The starting design was a 76-residue minibinder modelled against an antibiotic biosynthesis monooxygenase from Halobacteria, with its strands lying across the target's sheet and its first helix against the target's C-terminal stretch.

Target sequence: MYVVHTTIPLDPDCGDELVDRVDDLVERSRNEDGTVRYRAMRDLTEGNLLRFFEQYEDADAAEAHTNSEEYRRFNELLPEVVDGKIETLQFETDEVHAVEFTAADAVDALE

Starting binder sequence: MTEKELIKEAAEALLYALKKIENGEDVEVYRDVDGDLVIPTENKGYLFFFFIDDEGIFDVIMIKLSAGNLSPRILN

Predicted complex (target, then binder):
């Protein structure tokens, strides 16, 4: 498994141009072979931070994403709208667990 | 780890994050393009990402932290 978490600080005056492209980027990226999860997010309190959570089967799938047309189009806008340093955390590991549950399941497990 | 054990560890991490909010500590909360609430938190050597939909379903990713699998990169 290869996990990526990226934070992109956006210029508050022009960052909306990049945000308008995010839905298409997410939809296309989720359909790429070897992509397990792809989510774009904004902080509830820090609205100028655009964040990504990405999970790939391996590093080759992650690299193939960076060669995609949707990635290229997204990155062409970055120099115009980024206001600060882009921070990326990367995890290459087989120690990734996934679970889906309800609040009732959580209550039962805590007893 | 069994599914029940994973749910327990995730629930404990979530309670930890909620107690921080109650105590007035900063906890990051995001909203993704699908409308889910997203909460990252660390607990007991794991990084959790909670994805919580509008029906109250938790989809949780739990990543074991080690020095060998964290590679921070700063661009620009």
């Amino acid at each position: 498994m290869y996990v990526v978490h990226t934070t992109i600080p956006l210029d508050p005056d022009c960052g909306d141009e990049l945000v308008d492209r995010v839905d298409d980027l997410v939809e296309r990226s989720r359909n790429e072979d070897g992509t397990v999860r792809y989510r774009a997010m904004r902080d509830l309190t820090e609205g100028n931070l655009l964040r990504f959570f990405e999970q790939y089967e391996d590093a080759d799938a992650a690299e193939a994403h960076t060669n995609s047309e949707e990635y290229r189009r997204f990155n062409e806008l970055l120099p115009e709208v980024v206001d600060g340093k882009i921070e990326t955390l990367q995890f290459e590991t087989d120690e990734v667990h996934a679970v889906e549950f309800t609040a009732a399941d959580a209550v039962d497990a805590l007893e | 780890m069994t599914e029940k054990e994973l749910i327990k560890e995730a629930a404990e991490a979530l309670l930890y994050a909620l107690k921080k909010i109650e105590n007035g500590e900063d906890v990051e909360v995001y909203r993704d393009v699908d409308g889910d609430l997203v909460i990252p938190t660390e607990n007991k050597g794991y990084l959790f990402f909670f994805f919580i939909d509008d029906e109250g379903i938790f989809d949780v990713i739990m990543i074991k932290l080690s020095a060998g699998n964290l590679s921070p990169r700063i661009l620009n």

All structures and binding effects described here were predicted by computation, not measured in a laboratory.

The binder's fourth strand paired backbone to backbone with the target between Glu95 and Phe101, while its first and fifth strands made similar bonds around target Arg42 and Gln90. In the middle, binder Leu47, Phe49 and Phe51 covered target Phe91, His5 and Phe53. Acidic binder side chains met target Arg30, Arg37, Arg39 and Arg51. Each trial mutated the template, meaning the best design up to that point.

## Trial 1: Phe49 and Ser71

Histidine in place of Phe49 and threonine in place of Ser71, applied to the starting design, yielded a looser predicted binder. On the third strand, His49 still lay against target His5 and Phe53, though a more polar ring may suit that patch less. On the fifth, Thr71 lost the serine's backbone hydrogen bond to target Gln90. Either mutation could have been responsible, and neither was kept.

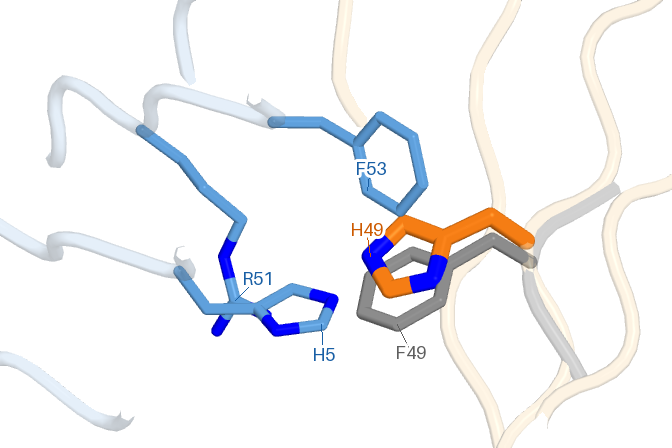
Histidine (orange) in place of binder Phe49 (gray), with target His5, Arg51 and Phe53 in blue. Here and below, any dashes link polar atoms that lie close in one sampled model; the description keeps to bonds found in a majority of the models.

## Trial 2: Leu6 and Arg73

The variant with methionine in place of Leu6 and asparagine in place of Arg73 showed essentially unchanged predicted binding. In the helix, Met6 covered target His97 and Val99 as the similarly hydrophobic leucine had. Loop residue 73 traded its backbone bond to target Thr88 for a hydrogen bond to target Gln90, which lost its bond to binder Ser71. The template stayed as it was.

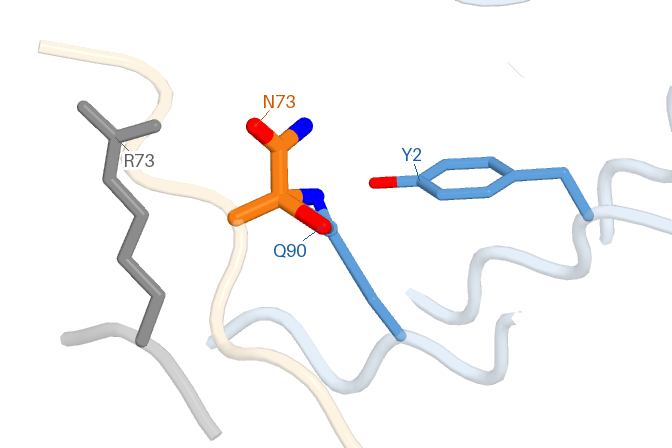
Asparagine in place of binder Arg73 near target Tyr2 and Gln90, with the old binder laid onto the new pose.

## Trial 3: Ala10 and Phe58

With glycine in place of both Ala10 and Phe58, the binder was predicted to bind more weakly than the template. Both residues had rested on target Phe101, and Phe58 had also bonded to its backbone and reached target Thr102 and Ala103. The glycines hardly met the target. Besides removing that packing, they may have loosened the helix and fourth strand. Both were dropped.

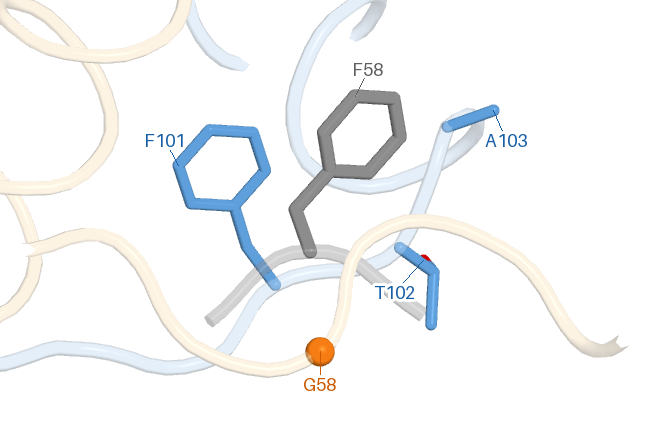
Glycine in place of binder Phe58, with target Phe101, Thr102 and Ala103.

## Trial 4: Phe51 and Lys64

The complex with histidine in place of binder Phe51 and arginine in place of Lys64 was computed to hold far less tightly than the template's. His51 hydrogen-bonded to target Arg39 but left target Phe53, and binder Asp32 and Asp36 lost their salt bridges to that arginine. Arg64, on the fourth strand, added a salt bridge to target Glu95. The damage seemed to centre on position 51, although the pair did not isolate it. Neither was retained.

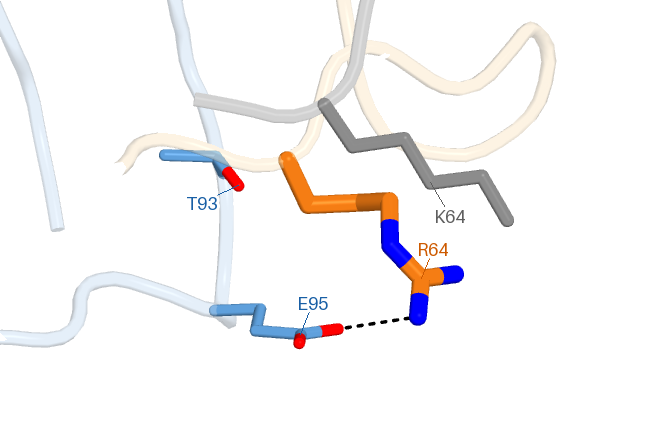
Arginine in place of binder Lys64, beside target Thr93 and Glu95.

## Trial 5: Ile7 and Leu70

Swapped into the template, tyrosine in place of Ile7 and aspartate in place of Leu70 impaired predicted binding. Tyr7 kept most of the isoleucine's contacts, giving up target Ala109 and gaining a hydrogen bond to the target's Glu100 backbone. Asp70 abandoned target Leu89 and Phe91, a greasy surface probably ill suited to a carboxylate, and neighbouring Ser71 lost its backbone bond to the target. The pair was set aside.

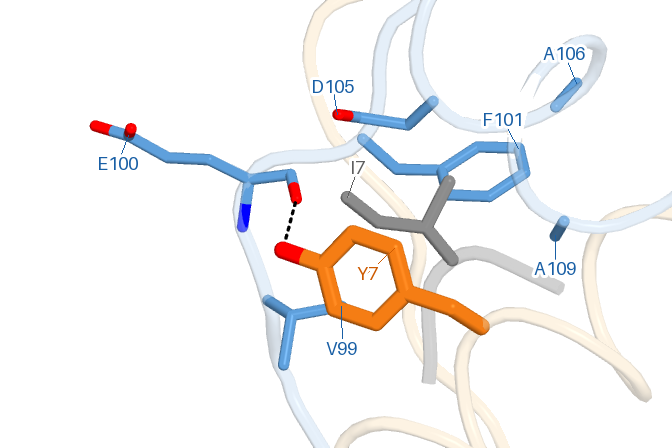
Tyrosine in place of binder Ile7, among target Val99, Glu100, Phe101, Asp105 and Ala109.

## Trial 6: Phe51 and Leu65

Once asparagine stood in place of Phe51 and glutamine in place of Leu65, the design became a far weaker binder in the model. Loop residue Leu65 had only grazed target Phe91, and glutamine made no lasting contact. Asn51 behaved like the earlier histidine: it hydrogen-bonded to target Arg39 and lost target Phe53, while the salt bridges from binder Asp32 and Asp36 disappeared. The repetition suggested that the phenyl ring both fills the interface and positions the arginine for its acidic partners. The template was unchanged.

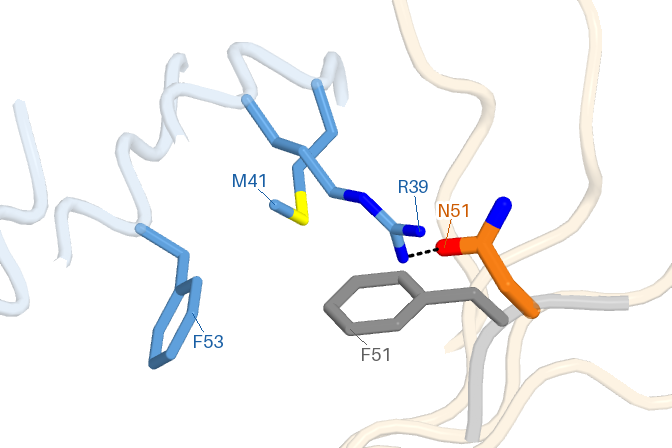
Asparagine in place of binder Phe51, with target Arg39, Met41 and Phe53.

## Trial 7: Leu47 and Arg73

Tyrosine in place of Leu47 and phenylalanine in place of Arg73 yielded a looser modelled binder. Tyr47 still sat on target Phe91, and Phe73 preserved the backbone bond to target Thr88. The contacts did not explain the decline, and both mutations were discarded.

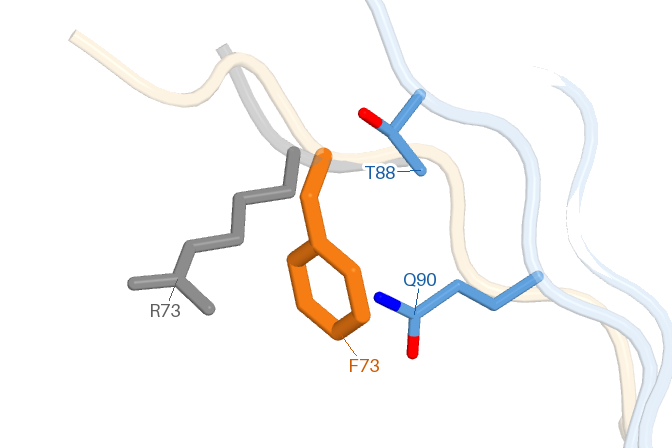
Phenylalanine in place of binder Arg73, next to target Thr88 and Gln90.

## Trial 8: Glu3 and Leu6

The variant with arginine in place of Glu3 and lysine in place of Leu6 showed better predicted binding. Glu3 had merely brushed target Val99, whereas Arg3 formed a salt bridge with target Asp105 and a hydrogen bond to the target's Glu100 backbone. Lys6 kept the leucine's packing against target His97 and Val99 and added a bond to the backbone of target Ala98. Long, basic side chains plausibly suited this acidic stretch and its available carbonyls. Both mutations entered the template.

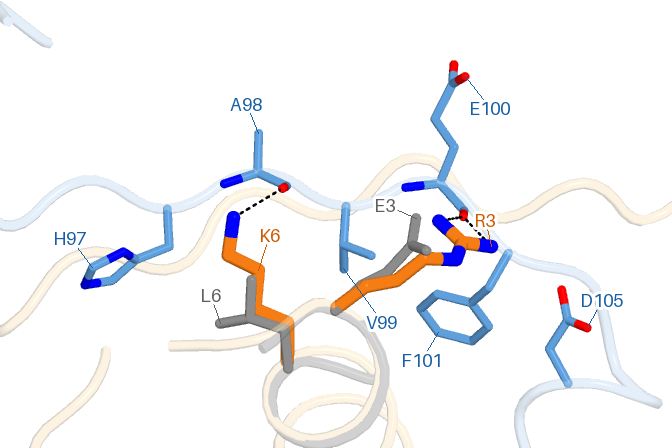
Arginine in place of binder Glu3 and lysine in place of Leu6, along target His97 to Phe101 and Asp105.

## Trial 9: Lys8 and Asp34

With isoleucine in place of Lys8 and glutamate in place of Asp34, the binder was expected to bind about as strongly as the template. Ile8 settled onto target Ala109 and Leu110, which lysine had scarcely reached, but binder Ala11 lost its own packing on that target helix, perhaps cancelling the gain. Glu34 preserved the loop's salt bridge to target Arg30. Neither was carried forward.

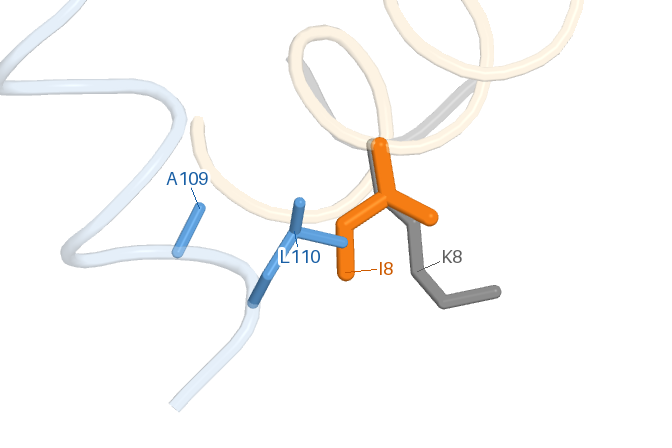
Isoleucine in place of binder Lys8, with target Ala109 and Leu110.

## Trial 10: Ala11 and Asp34

The complex with methionine in place of binder Ala11 and asparagine in place of Asp34 was predicted to be far less tight than the template's. Met11 touched target Phe101 and Ala106 where alanine had touched Ala106 and Leu110, and its bulk may have crowded the facing helices. Neutral Asn34 lost the salt bridge to target Arg30 that both acids had made. Either effect could have mattered, and the pair was dropped.

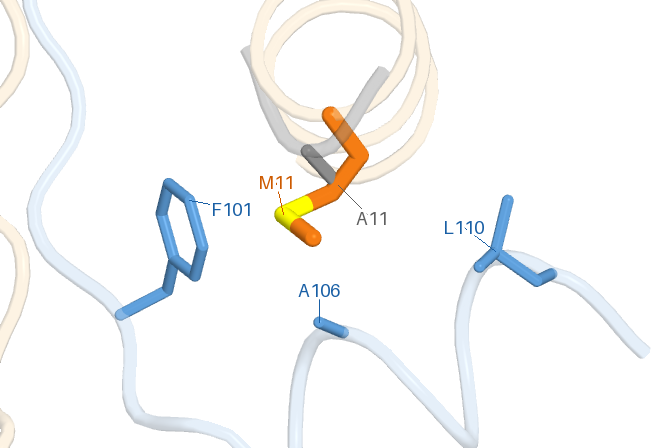
Methionine in place of binder Ala11, with target Phe101, Ala106 and Leu110.

## Trial 11: Leu47 and Gly68

Introduced into the template, glutamine in place of both Leu47 and Gly68 impaired computed binding. Gln47 largely withdrew from target Phe91, consistent with an amide being a poorer partner for that ring. Loop position 68 had no persistent contact before or after, though replacing glycine might have altered the turn, and binder Arg73 lost its backbone bond to target Thr88. Neither mutation was kept.

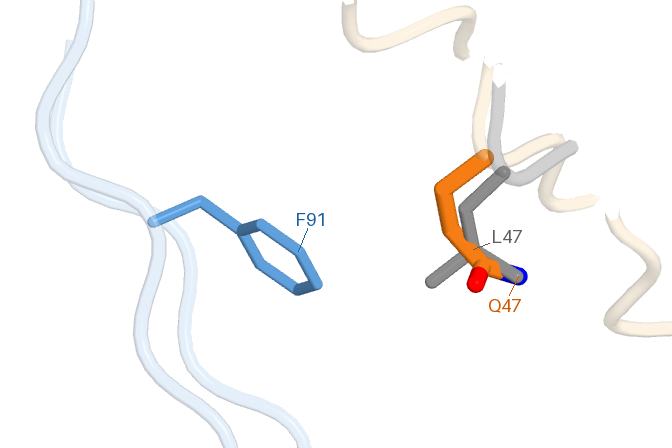
Glutamine in place of binder Leu47, beside target Phe91.

## Trial 12: Tyr30 and Val33

Once aspartate was put in place of Tyr30 and threonine in place of Val33, the design became a tighter predicted binder. On the first strand, tyrosine had packed against target Met41, Asp43 and Arg51 and hydrogen-bonded to the arginine. Asp30 made a salt bridge to it instead and bonded to the backbone of target Asp43, gains that may have outweighed sitting near that residue's negative charge. Thr33 kept the backbone bond to target Ala40 but lost touch with target Val26. The two mutations joined the template together, their separate contributions unknown.

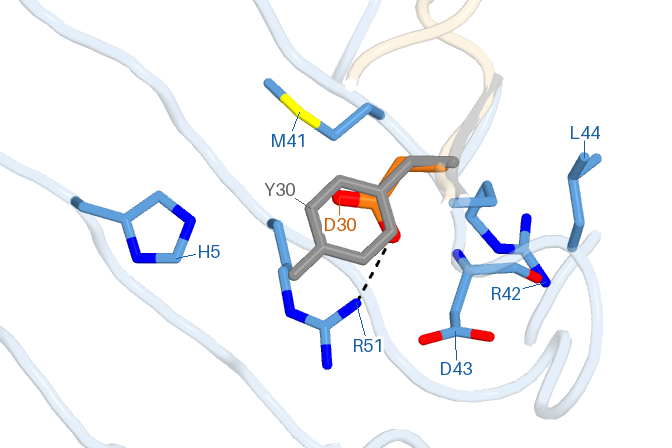
Aspartate in place of binder Tyr30, with target Met41, Arg42, Asp43 and Arg51.

## Trial 13: Ala10 and Asn69

Serine in place of Ala10 and glutamate in place of Asn69 yielded a binder predicted to be roughly equivalent to the template. Unlike the earlier glycine, Ser10 still rested on target Phe101, so a small side chain seemed sufficient there. In the loop, Glu69 gave up the asparagine's contact with target Thr93 and only skimmed target Gln90. Neither was adopted.

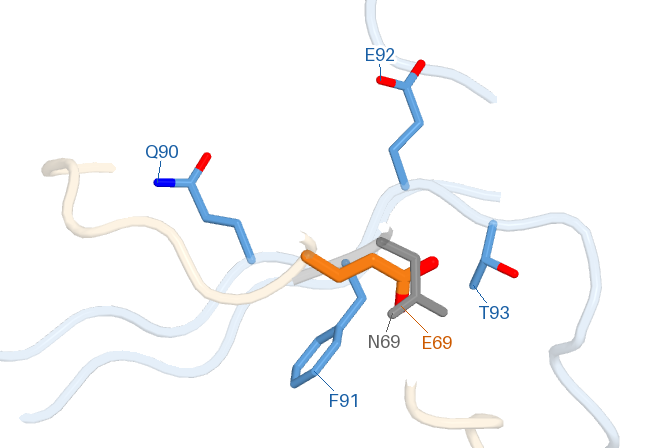
Glutamate in place of binder Asn69, alongside target Gln90 to Thr93.

## Trial 14: Leu37 and Phe58

The variant with lysine in place of Leu37 and tyrosine in place of Phe58 showed far poorer modelled binding. On the second strand, Lys37 made fuller contact with target Leu44 than leucine had. Tyr58 hydrogen-bonded to target Arg39 but lost the backbone pairing with target Phe101 and the packing from there to Ala103. The added hydroxyl may have drawn the ring out of its seat, though a cost from the lysine could not be excluded. Both were discarded.

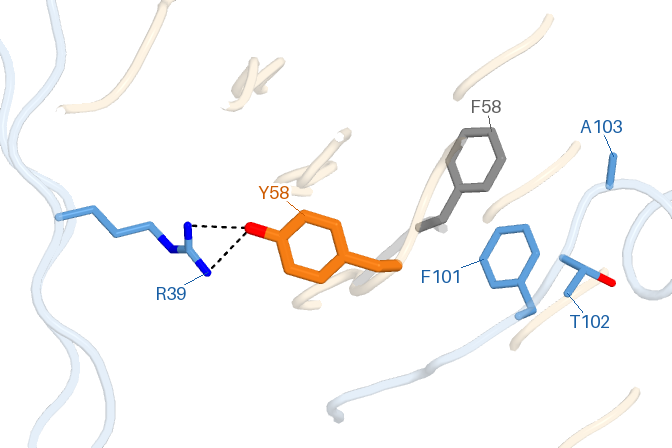
Tyrosine in place of binder Phe58, with target Arg39, Phe101, Thr102 and Ala103.

## Trial 15: Glu28 and Asp59

With proline in place of Glu28 and threonine in place of Asp59, the binder was computed to bind about as strongly as the template. Loop residue Pro28 still touched target Arg51 but could form no salt bridge. On the fourth strand, Thr59 lost the bridge to target Arg39, yet turned a like-charge encounter with target Glu100 into a hydrogen bond, which may have compensated. The template stood.

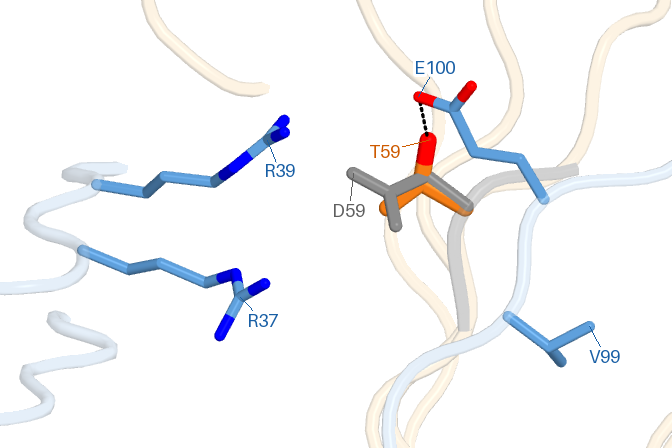
Threonine in place of binder Asp59, among target Arg37, Arg39, Val99 and Glu100.

## Trial 16: Arg3 and Asp30

The complex with histidine in place of binder Arg3 and glutamate in place of Asp30 was predicted to hold less tightly than the template's. Shorter and mostly neutral, His3 lost the links to target Asp105 and the Glu100 backbone. Glu30 retained the salt bridge to target Arg51 but not the bond to the target's Asp43 backbone. Side-chain reach may have mattered at either site, and neither mutation was kept.

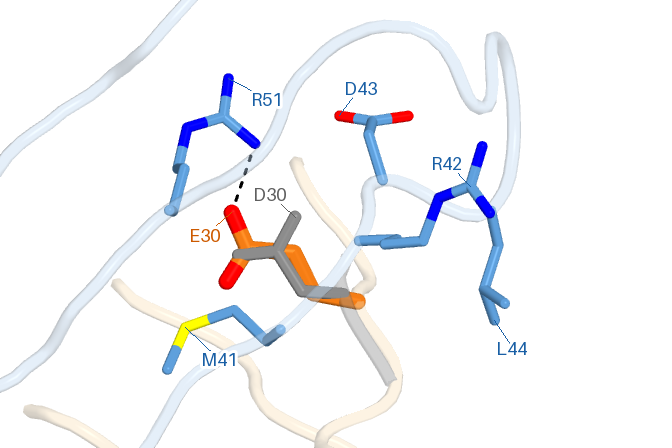
Glutamate in place of binder Asp30, with target Met41 to Leu44 and Arg51.

## The final design

The best design came from trial 12 and carried Arg3, Lys6, Asp30 and Thr33. It was predicted to bind far better than the starting design, with a confidently modelled interface.

Final binder sequence: MTRKEKIKEAAEALLYALKKIENGEDVEVDRDTDGDLVIPTENKGYLFFFFIDDEGIFDVIMIKLSAGNLSPRILN

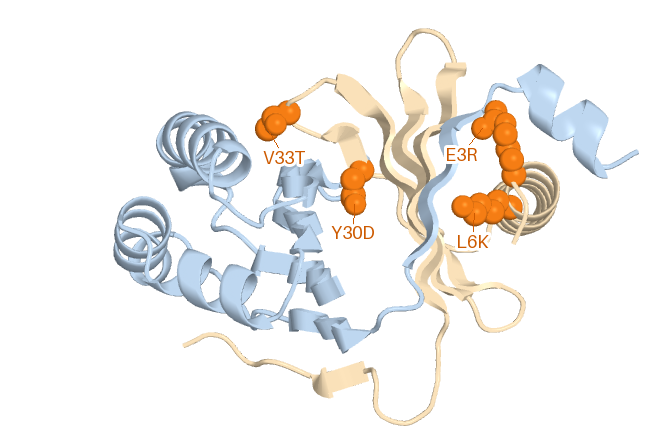
The whole final complex, with the target in pale blue, the binder in pale orange and the side chains that differ from the start as orange spheres.

## What this target wants

The predictions favored a binder that paired its backbone with the target's strands around a hydrophobic centre. That meant phenylalanine at binder positions 49 and 51 over target Phe53, another at 58 against target Phe101, and leucines at 47 and 70 on target Phe91. Variants with more polar residues at these positions, even tyrosine, all fared worse, although each carried a second mutation. Small side chains appeared to suit binder positions 10 and 11.

Around that centre, the predictions favored complementary charge: long basic residues at binder positions 3 and 6 for the target's acidic C-terminal stretch, aspartate at 30 (tested alongside threonine at 33) for target Arg51, an acid at 34 for target Arg30, and aspartates at 32 and 36 for target Arg39. The acids at binder positions 28 and 59 seemed more negotiable. Above all, the models argued against trading the packing of binder Phe51 or Phe58 for a hydrogen bond to target Arg39, an exchange that always accompanied a large loss of predicted binding.